# Designing a minibinder against a CBS domain-containing protein

Target, a CBS domain-containing protein: MIAKEFEDYLLQHEETFLTPGENLAVMIDTHNVDHAILLLSQMTYSRVPVVTADKKFVGTISLTDIMSYRMRHDLPEEEFMMTDIVHMTKMDDLTVGLDYTVSDVLHKLVDESFLPVVGEDQHFYGIITRKSILKAVNSLLHGFSKKYEIRKK

Starting minibinder: DDFADDSDDLRRLIRRFLRELYRIFRRARRAQERGDTEELRALYRGLFRLFRSFAKRFARNPNFRALADEARDYADYYRSIINQ

The two are predicted to dock like this:
Amino acid sequence: MIAKEFEDYLLQHEETFLTPGENLAVMIDTHNVDHAILLLSQMTYSRVPVVTADKKFVGTISLTDIMSYRMRHDLPEEEFMMTDIVHMTKMDDLTVGLDYTVSDVLHKLVDESFLPVVGEDQHFYGIITRKSILKAVNSLLHGFSKKYEIRKK
Amino acid sequence: DDFADDSDDLRRLIRRFLRELYRIFRRARRAQERGDTEELRALYRGLFRLFRSFAKRFARNPNFRALADEARDYADYYRSIINQ
């Protein structure tokens, strides 16, 4: 259980949790496999968010999803490369809303490498990663210590 | 650990891998439908080698460790069926 004071402090700095969608490689659901291969070849993560053109969250995609689709469907290469990625997008990922708690995020990140942050009308805001949480906790430890040092005197 | 300037090489590698995967898997499906177990075993050996080669290429880059591990799992799977 996280103490209320620690959770409240972390939520004040939630900008350090969230990697905004504008700072991510994000795919549009109507991108094709050819576009997806190009983007994934430039990535630091093996899995990326997929959204609609108006930023609604659809799911996530990886090279493994593309590979599985290739094995299951007997398509000539040109037809395969022009297939929209929505047809191979994983749609059962765990997500969190804008009202997420630190405890819920930590529990979900045990098994997930990142969590999409999805708000009203499925709007995609970005992701929370294990790395971003560790950075936020480290920032908390420095800031919390300074704040409470002042009060102890 | 060298996530170098090779993004064009990586893109070409992925495209080649997917093309090779399709060719072997398509033939394996057809061999399975015909009940040609000798051809199927040879094609599974090809899949094993393909996934092993792909996994080795990505194992040196920590950013693709998960992908390398999955490719290795596929290689192990096909090795296990070949040996049965």
């Amino acid at each position: 259980m996280i103490a209320k004071e620690f959770e409240d402090y972390l939520l004040q700095h939630e900008e350090t949790f969230l990697t905004p969608g504008e700072n991510l490689a994000v795919m549009i659901d109507t991108h094709n496999v050819d576009h997806a291969i190009l983007l994934l070849s430039q990535m630091t993560y093996s899995r990326v968010p997929v959204v609609t053109a108006d930023k609604k969250f659809v799911g996530t995609i990886s090279l493994t999803d593309i590979m599985s689709y290739r094995m299951r469907h007997d398509l000539p290469e040109e037809e395969f490369m022009m297939t929209d990625i929505v047809h191979m997008t994983k749609m059962d990922d765990l997500t969190v809303g804008l009202d997420y708690t630190v405890s819920d995020v930590l529990h979900k990140l045990v098994d997930e490498s990142f969590l999409p942050v999805v708000g009203e009308d499925q709007h995609f805001y970005g992701i929370i990663t294990r790395k971003s949480i560790l950075k936020a906790v480290n920032s908390l430890l420095h800031g919390f210590s300074k704040k409470y040092e002042i009060r102890k005197k | 650990d060298d996530f170098a300037d090779d993004s064009d090489d990586l893109r070409r590698l992925i495209r080649r891998f997917l093309r090779e995967l399709y060719r072997i898997f398509r033939r394996a499906r057809r061999a399975q439908e015909r009940g040609d177990t000798e051809e199927l075993r040879a094609l599974y050996r090809g899949l094993f080698r393909l996934f092993r080669s792909f996994a080795k290429r990505f194992a040196r880059n920590p950013n693709f460790r998960a992908l390398a591990d999955e490719a290795r799992d596929y290689a192990d799977y096909y090795r296990s069926i070949i040996n049965q």

Every structure here is predicted, and every verdict on binding is computed from those models rather than measured.

1. The replacement R15→Y falls in binder helix 1, where the arginine forms a salt bridge with target D34 and rests against target I37 and M81. The design ranks worse than the starting sequence, which remains the incumbent, the design on which the next replacement is made. The tyrosine keeps both nonpolar contacts and hydrogen bonds to D34, so the likely cost is the exchange of a charge pair for a neutral hydrogen bond.

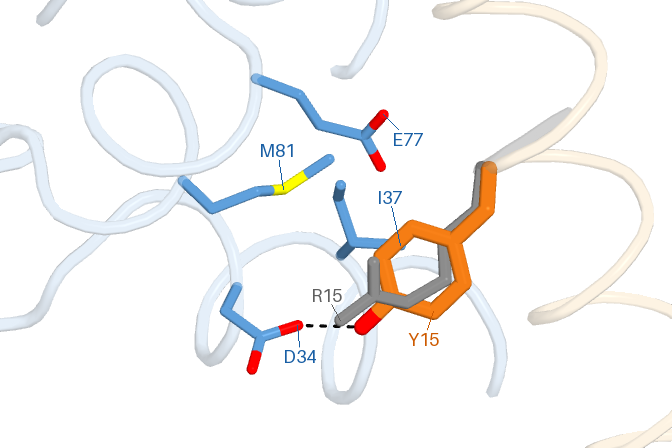
R15→Y is shown with the old side chain in gray, the new one in orange, and target D34, I37, E77 and M81 in blue. The close-ups each come from a single predicted structure, whose polar contacts are dashed; the text counts only contacts that most of the models share.

2. Binder L21, also in helix 1, lies against target M67 and M71, and the replacement is L21→Y. Predicted binding is much weaker, and the leucine stays. No reliable bound arrangement emerges, so new contacts cannot be read. A large ring with a polar tip may fit poorly against these methionines.

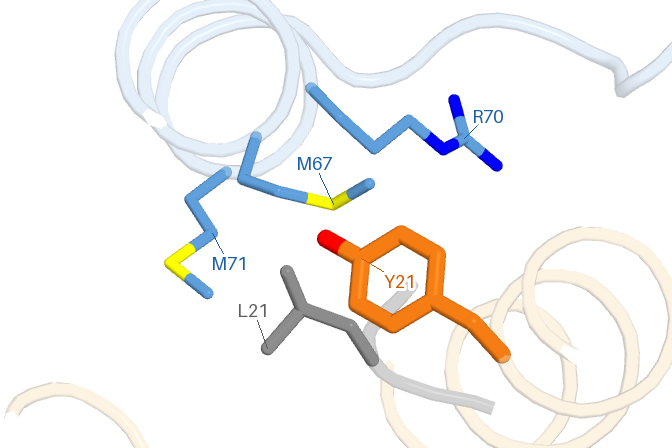
L21→Y is shown beside target M67, R70 and M71.

3. This design combines L10→F and L21→F in helix 1 with L67→M in helix 3. In the incumbent, L10 touches target S41, L21 touches target M67 and M71, and L67 touches target L63. The modelled interface deteriorates, and the set is dropped. Binder F10 only grazes S41, F21 keeps both methionine contacts, and the binder's new M67 leaves L63 for target L40 and S46, while binder L18 picks up L63. The loss cannot be assigned to any single replacement.

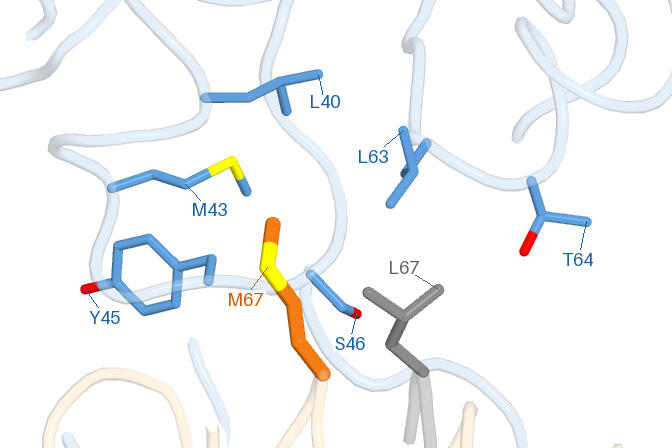
Binder L67→M is shown among target residues including L40, S46, L63 and T64.

4. In helix 3, Y74→F removes the hydroxyl from a binder ring that sits against target M67 and M71. The replacement is predicted to diminish binding and is not kept. The phenylalanine touches target T64 and M67 but no longer M71, which suggests that the hydroxyl helps the side chain reach M71 in this design.

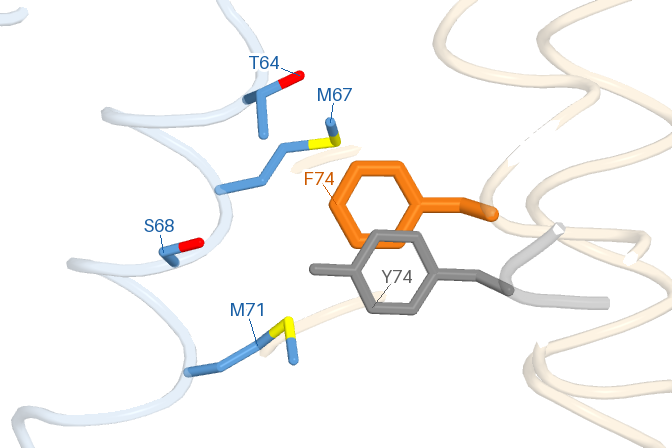
Y74→F is shown with target T64, M67, S68 and M71.

5. R15→Y and Y22→R in helix 1 come together with E70→D in helix 3. Binder R15 pairs with target D34 and touches I37 and M81; binder Y22 lies against target R70, D74 and L75, with a hydrogen bond to D74; binder E70 hydrogen bonds to target T64. The design ranks better and becomes the incumbent, carrying all three replacements forward. Y15 hydrogen bonds to D34 and keeps its nonpolar neighbours, and D70 keeps the bond to T64. R22 forms a salt bridge with target D74 and a hydrogen bond to the L75 backbone, which may outweigh its closeness to the positive target R70. This design alone cannot show which replacement deserves the credit.

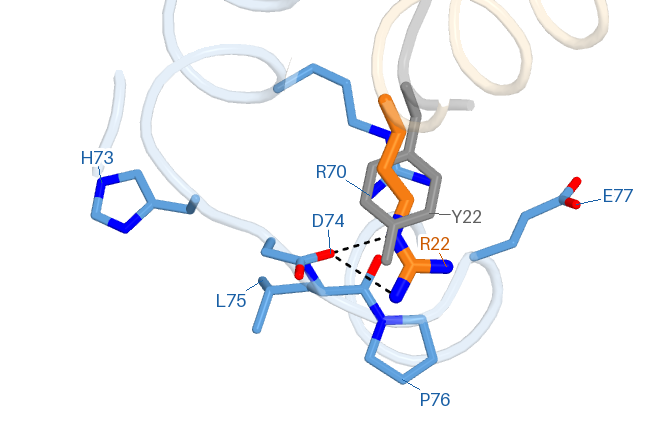
Y22→R is shown with target residues including R70, D74 and L75.

6. L18→F, R19→Q and R22→V all fall in helix 1. Binder L18 touches target I66 and R70, R19 pairs with target E77, and R22 holds target D74 and the L75 backbone. The combination ranks far worse and is discarded. The binder cannot be placed on the target with confidence. Losing the positive charges that face this acidic patch is a plausible cause, although crowding by the new ring could also contribute.

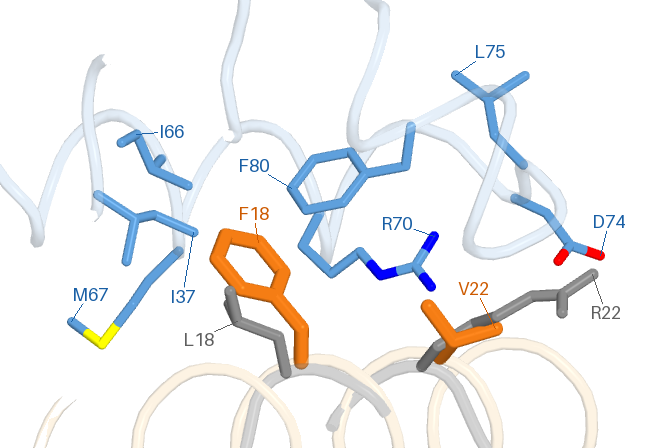
L18→F and R22→V are laid onto the incumbent's pose, near target I66, M67, R70, D74 and L75.

7. The replacements are L10→M and Y15→I in helix 1 and Y74→F in helix 3. Binder L10 touches target S41, Y15 meets target D34, I37 and M81, and Y74 lies on target M67 and M71. Predicted binding is about the same, so the incumbent stands. M10 has no consistent partner, I15 keeps only M81, and F74 this time retains both methionines. Binder positions 10 and 15 appear fairly tolerant, though opposing effects could be cancelling.

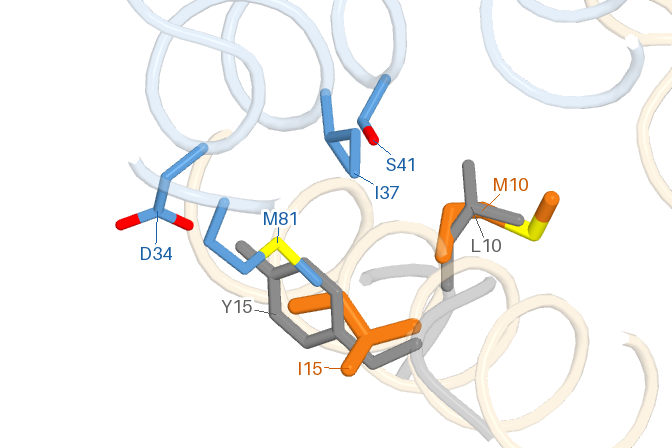
Y15→I and L10→M are shown with target D34, I37, S41 and M81.

8. L18→A and R19→E in helix 1 are joined by F51→Y in helix 2. Binder L18 rests on target I66 and R70, R19 pairs with target E77, and F51 touches target M67 and M71. The modelled interface deteriorates sharply, and none of the three is kept. The binder adopts a different pose, with Y51 against target N138 and L141 and hydrogen bonded to the backbone of N138 and H142. A18 only brushes target L106, and E19 finds no lasting partner. A shrunken nonpolar side chain and an acid facing E77 could each disfavor the original site, but their effects are not separated from that of Y51.

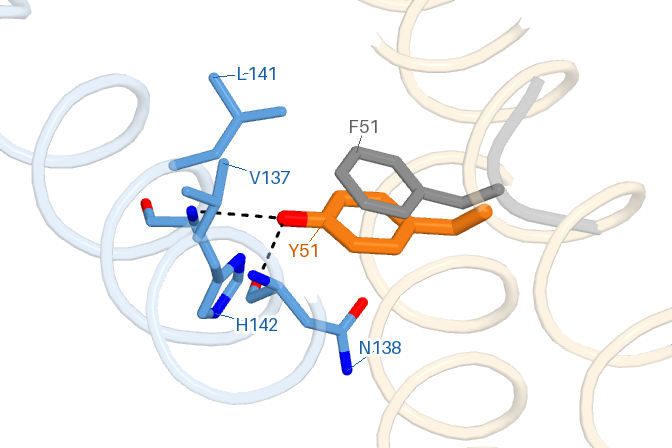
F51→Y is shown near target V137, N138, L141 and H142, with the old binder laid onto the new pose.

9. R22→Q alters the helix 1 arginine that lies against target R70, pairs with target D74 and hydrogen bonds to the L75 backbone. This is expected to hurt binding greatly, and the arginine stays. The glutamine still hydrogen bonds to D74 and the L75 backbone, and it even bonds to R70 while removing the nearby like charge. What it lacks is the salt bridge, so charge pairing with D74 probably matters more here than neutral hydrogen bonding.

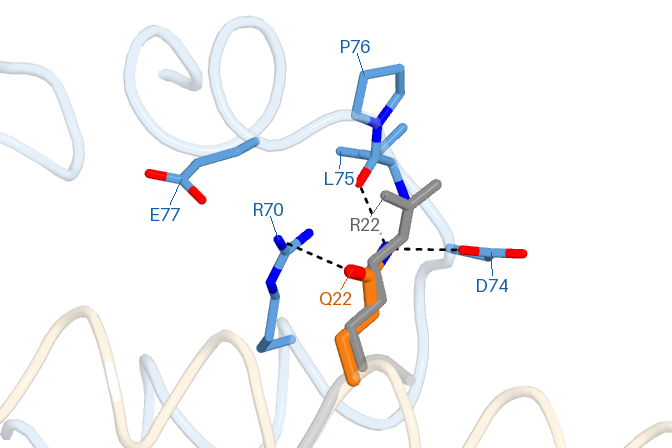
R22→Q is shown with target R70, D74, L75, P76 and E77.

10. R22→V puts a short, branched, nonpolar side chain in place of the same binder arginine, the partner of target R70, D74 and L75. The design ranks far worse and is set aside. It yields no dependable pose. Valine has neither the reach nor the charge to engage D74, which may be why this replacement is costly even without its companions from design 6.

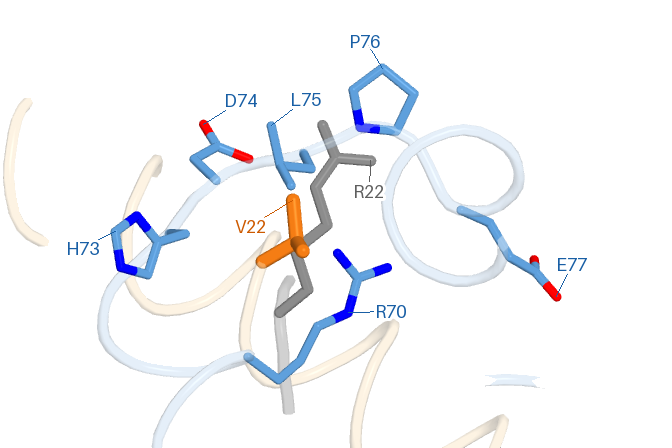
R22→V is laid onto the incumbent's pose, near target R70, D74 and L75.

11. In the incumbent, binder L21 of helix 1 contacts target M67, R70 and M71, and the replacement is L21→D. Predicted binding is far weaker, so L21 is retained. The complex has no convincing arrangement. Although target R70 offers a positive charge nearby, the penalty for burying a carboxylate against methionines probably dominates.

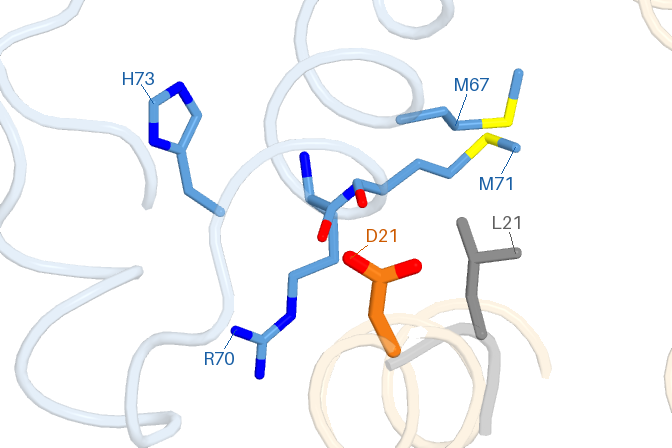
L21→D is laid onto the incumbent's pose, beside target M67, R70, M71 and H73.

12. L21→P changes the same binder leucine, with its contacts to target M67, R70 and M71. The modelled interface deteriorates greatly, leaving the incumbent in place. The proline makes only marginal contact with M67, while binder L18 loses target R70 and binder Y74 loses target M71. Proline cannot donate a helical backbone hydrogen bond, so a distortion of helix 1 may explain why the losses spread.

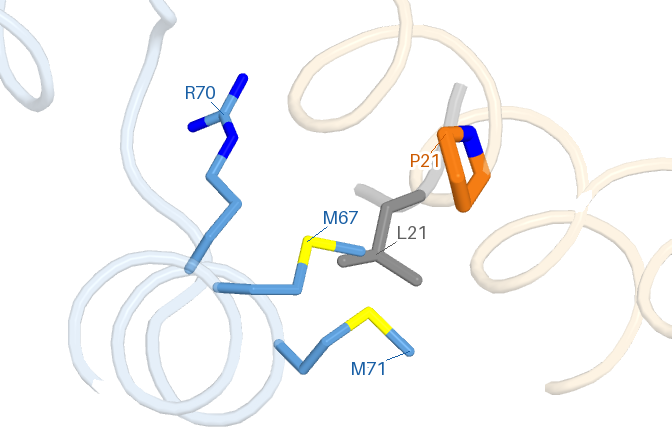
L21→P is shown with target M67, R70 and M71.

13. D70→E restores the starting residue in helix 3, where binder D70 touches and hydrogen bonds to target T64. The design ranks far worse, and the aspartate is kept. Glutamate makes the same contacts, so these do not explain the result; perhaps the shorter side chain holds the bond with less strain or less loss of freedom. Because it undoes just one replacement from design 5, this comparison shows that D70 matters to the incumbent's predicted binding.

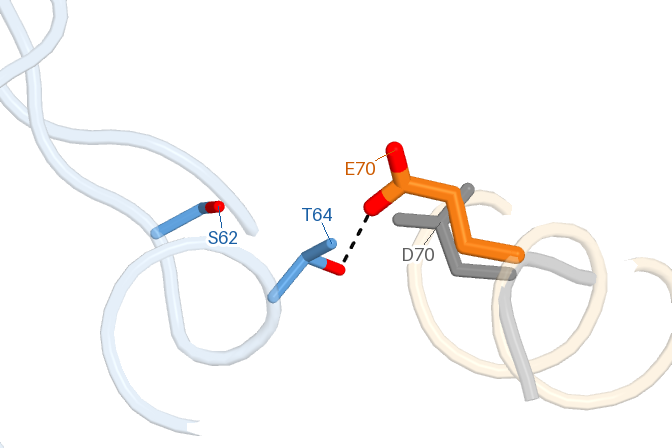
D70→E is shown beside target S62 and T64.

14. R29→F in helix 1 accompanies D70→L and Y74→I in helix 3. Binder R29 hydrogen bonds to the backbone of target M71, D70 bonds to target T64, and Y74 covers target M67 and M71. Together they are predicted to diminish binding severely, and all are dropped. No trustworthy pose remains. The new side chains cannot make those hydrogen bonds, and isoleucine lacks the broad face of a ring, but which loss matters most is unresolved.

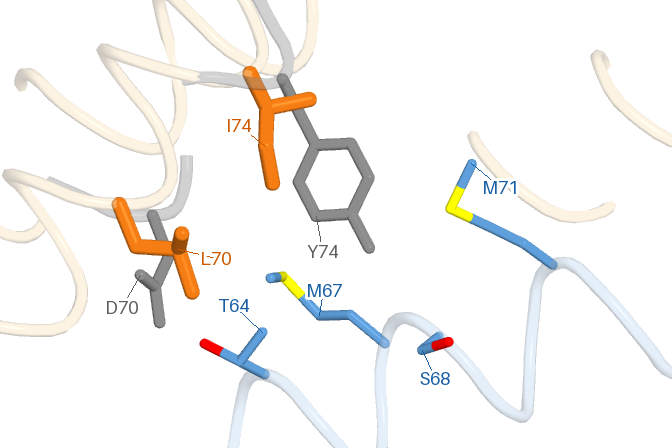
Y74→I and D70→L are laid onto the incumbent's pose, near target T64, M67, S68 and M71.

15. L67→I moves the branch point of a helix 3 side chain that touches target L63. The ranking is essentially unchanged, and the incumbent stays. The isoleucine keeps L63 and adds target S46, while binder Y74 loses target M67. Side chains of equal size and similar hydrophobicity seem to serve about equally here.

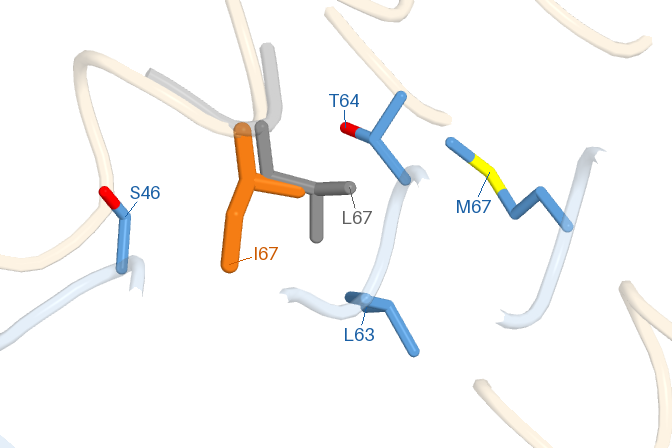
L67→I is shown with target S46, L63, T64 and M67.

16. L67→F brings an aromatic ring to the same binder position, where leucine touches target L63. The modelled interface improves, and this design becomes the incumbent. F67 keeps L63 and extends to target T64 and M67. As the only replacement it earns the credit, probably because its larger nonpolar face covers more of the target helix.

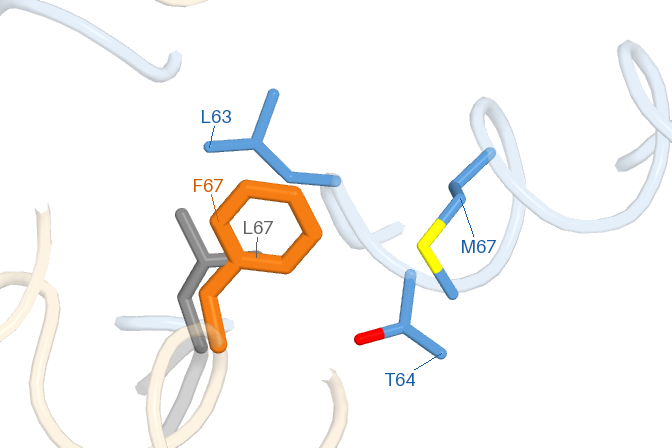
L67→F is shown with target L63, T64 and M67.

17. F67→Y adds a hydroxyl to the helix 3 ring that lies on target L63, T64 and M67. Predicted binding is much weaker, so F67 stays. The tyrosine touches target S46 and L63 but gives up T64 and M67. Elsewhere, binder F64 loses target S41, and binder L18 gains target I66. The hydroxyl may be hard to bury, pushing the ring out of the place that phenylalanine occupies.

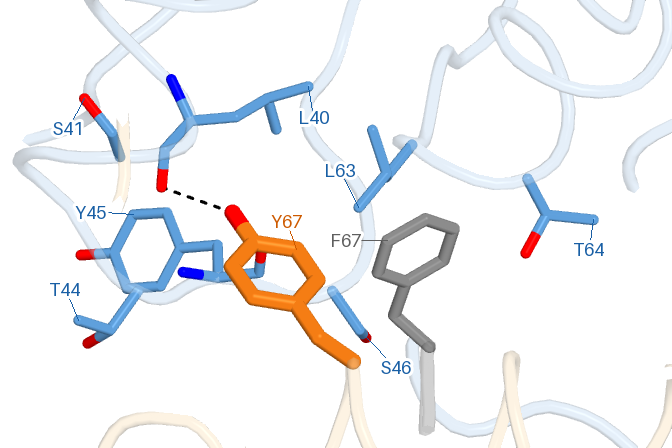
F67→Y is shown among target residues including S41, S46, L63 and T64.

18. L21→Y is now made in the current incumbent, where this helix 1 leucine touches target M71. The design ranks far worse, and the leucine is kept. As in design 2, the binder finds no reliable placement. The same result in two backgrounds suggests that the site itself is poorly suited to a bulky ring with a polar tip.

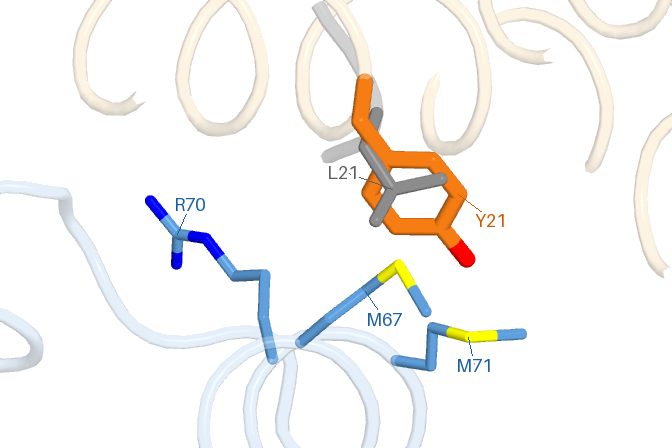
L21→Y is shown near target M67, R70 and M71.

The best design overall is design 16, which carries R15→Y, Y22→R, L67→F and E70→D. It ranks far better than the start, and its interface is predicted with confidence.

Final minibinder: DDFADDSDDLRRLIYRFLRELRRIFRRARRAQERGDTEELRALYRGLFRLFRSFAKRFARNPNFRAFADDARDYADYYRSIINQ

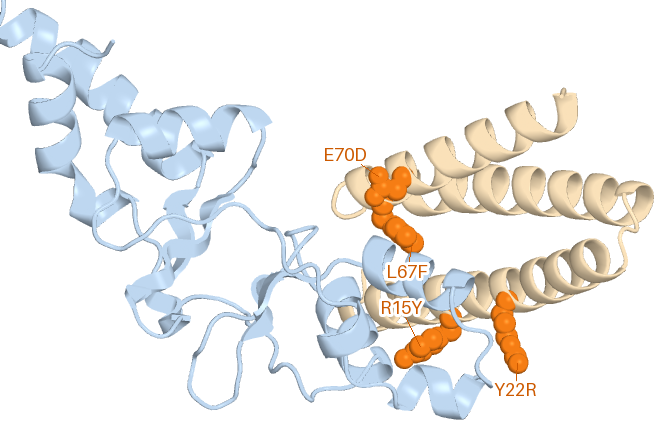
The whole final complex is shown with the target in pale blue, the binder in pale orange, and the side chains that differ from the start as orange spheres.

Against this target, the predictions favor a nonpolar binder surface over target L63, M67 and M71, supplied by binder I14, F17, L18, L21, F25, F51, F64, F67 and Y74. Position 21 does best with leucine. Position 67 prefers phenylalanine, with leucine and isoleucine behind it. Tyrosine is the safer choice at position 74, since phenylalanine ranks worse alone, though it appears in a combination that leaves the ranking level. The other members of this surface are never replaced singly, so their importance is inferred mainly from contacts.

Around that surface, the predictions favor specific polar partners. Binder position 22 does best with an arginine paired to target D74, and binder position 70 with aspartate rather than glutamate against target T64. Binder R26 and R29 also pair with target D74, and R19 with target E77, which argues for keeping this stretch of helix 1 positive. Binder positions 10 and 15 look less demanding, and Y15 is carried along without evidence that it helps by itself.

The replacements to avoid, by these predictions, are tyrosine, aspartate or proline at binder position 21, glutamine or valine at 22, tyrosine at 67, and a return to glutamate at 70. Combinations that alter L18 while removing the positive charge at 19, or that make positions 29, 70 and 74 all nonpolar, are also expected to weaken binding greatly.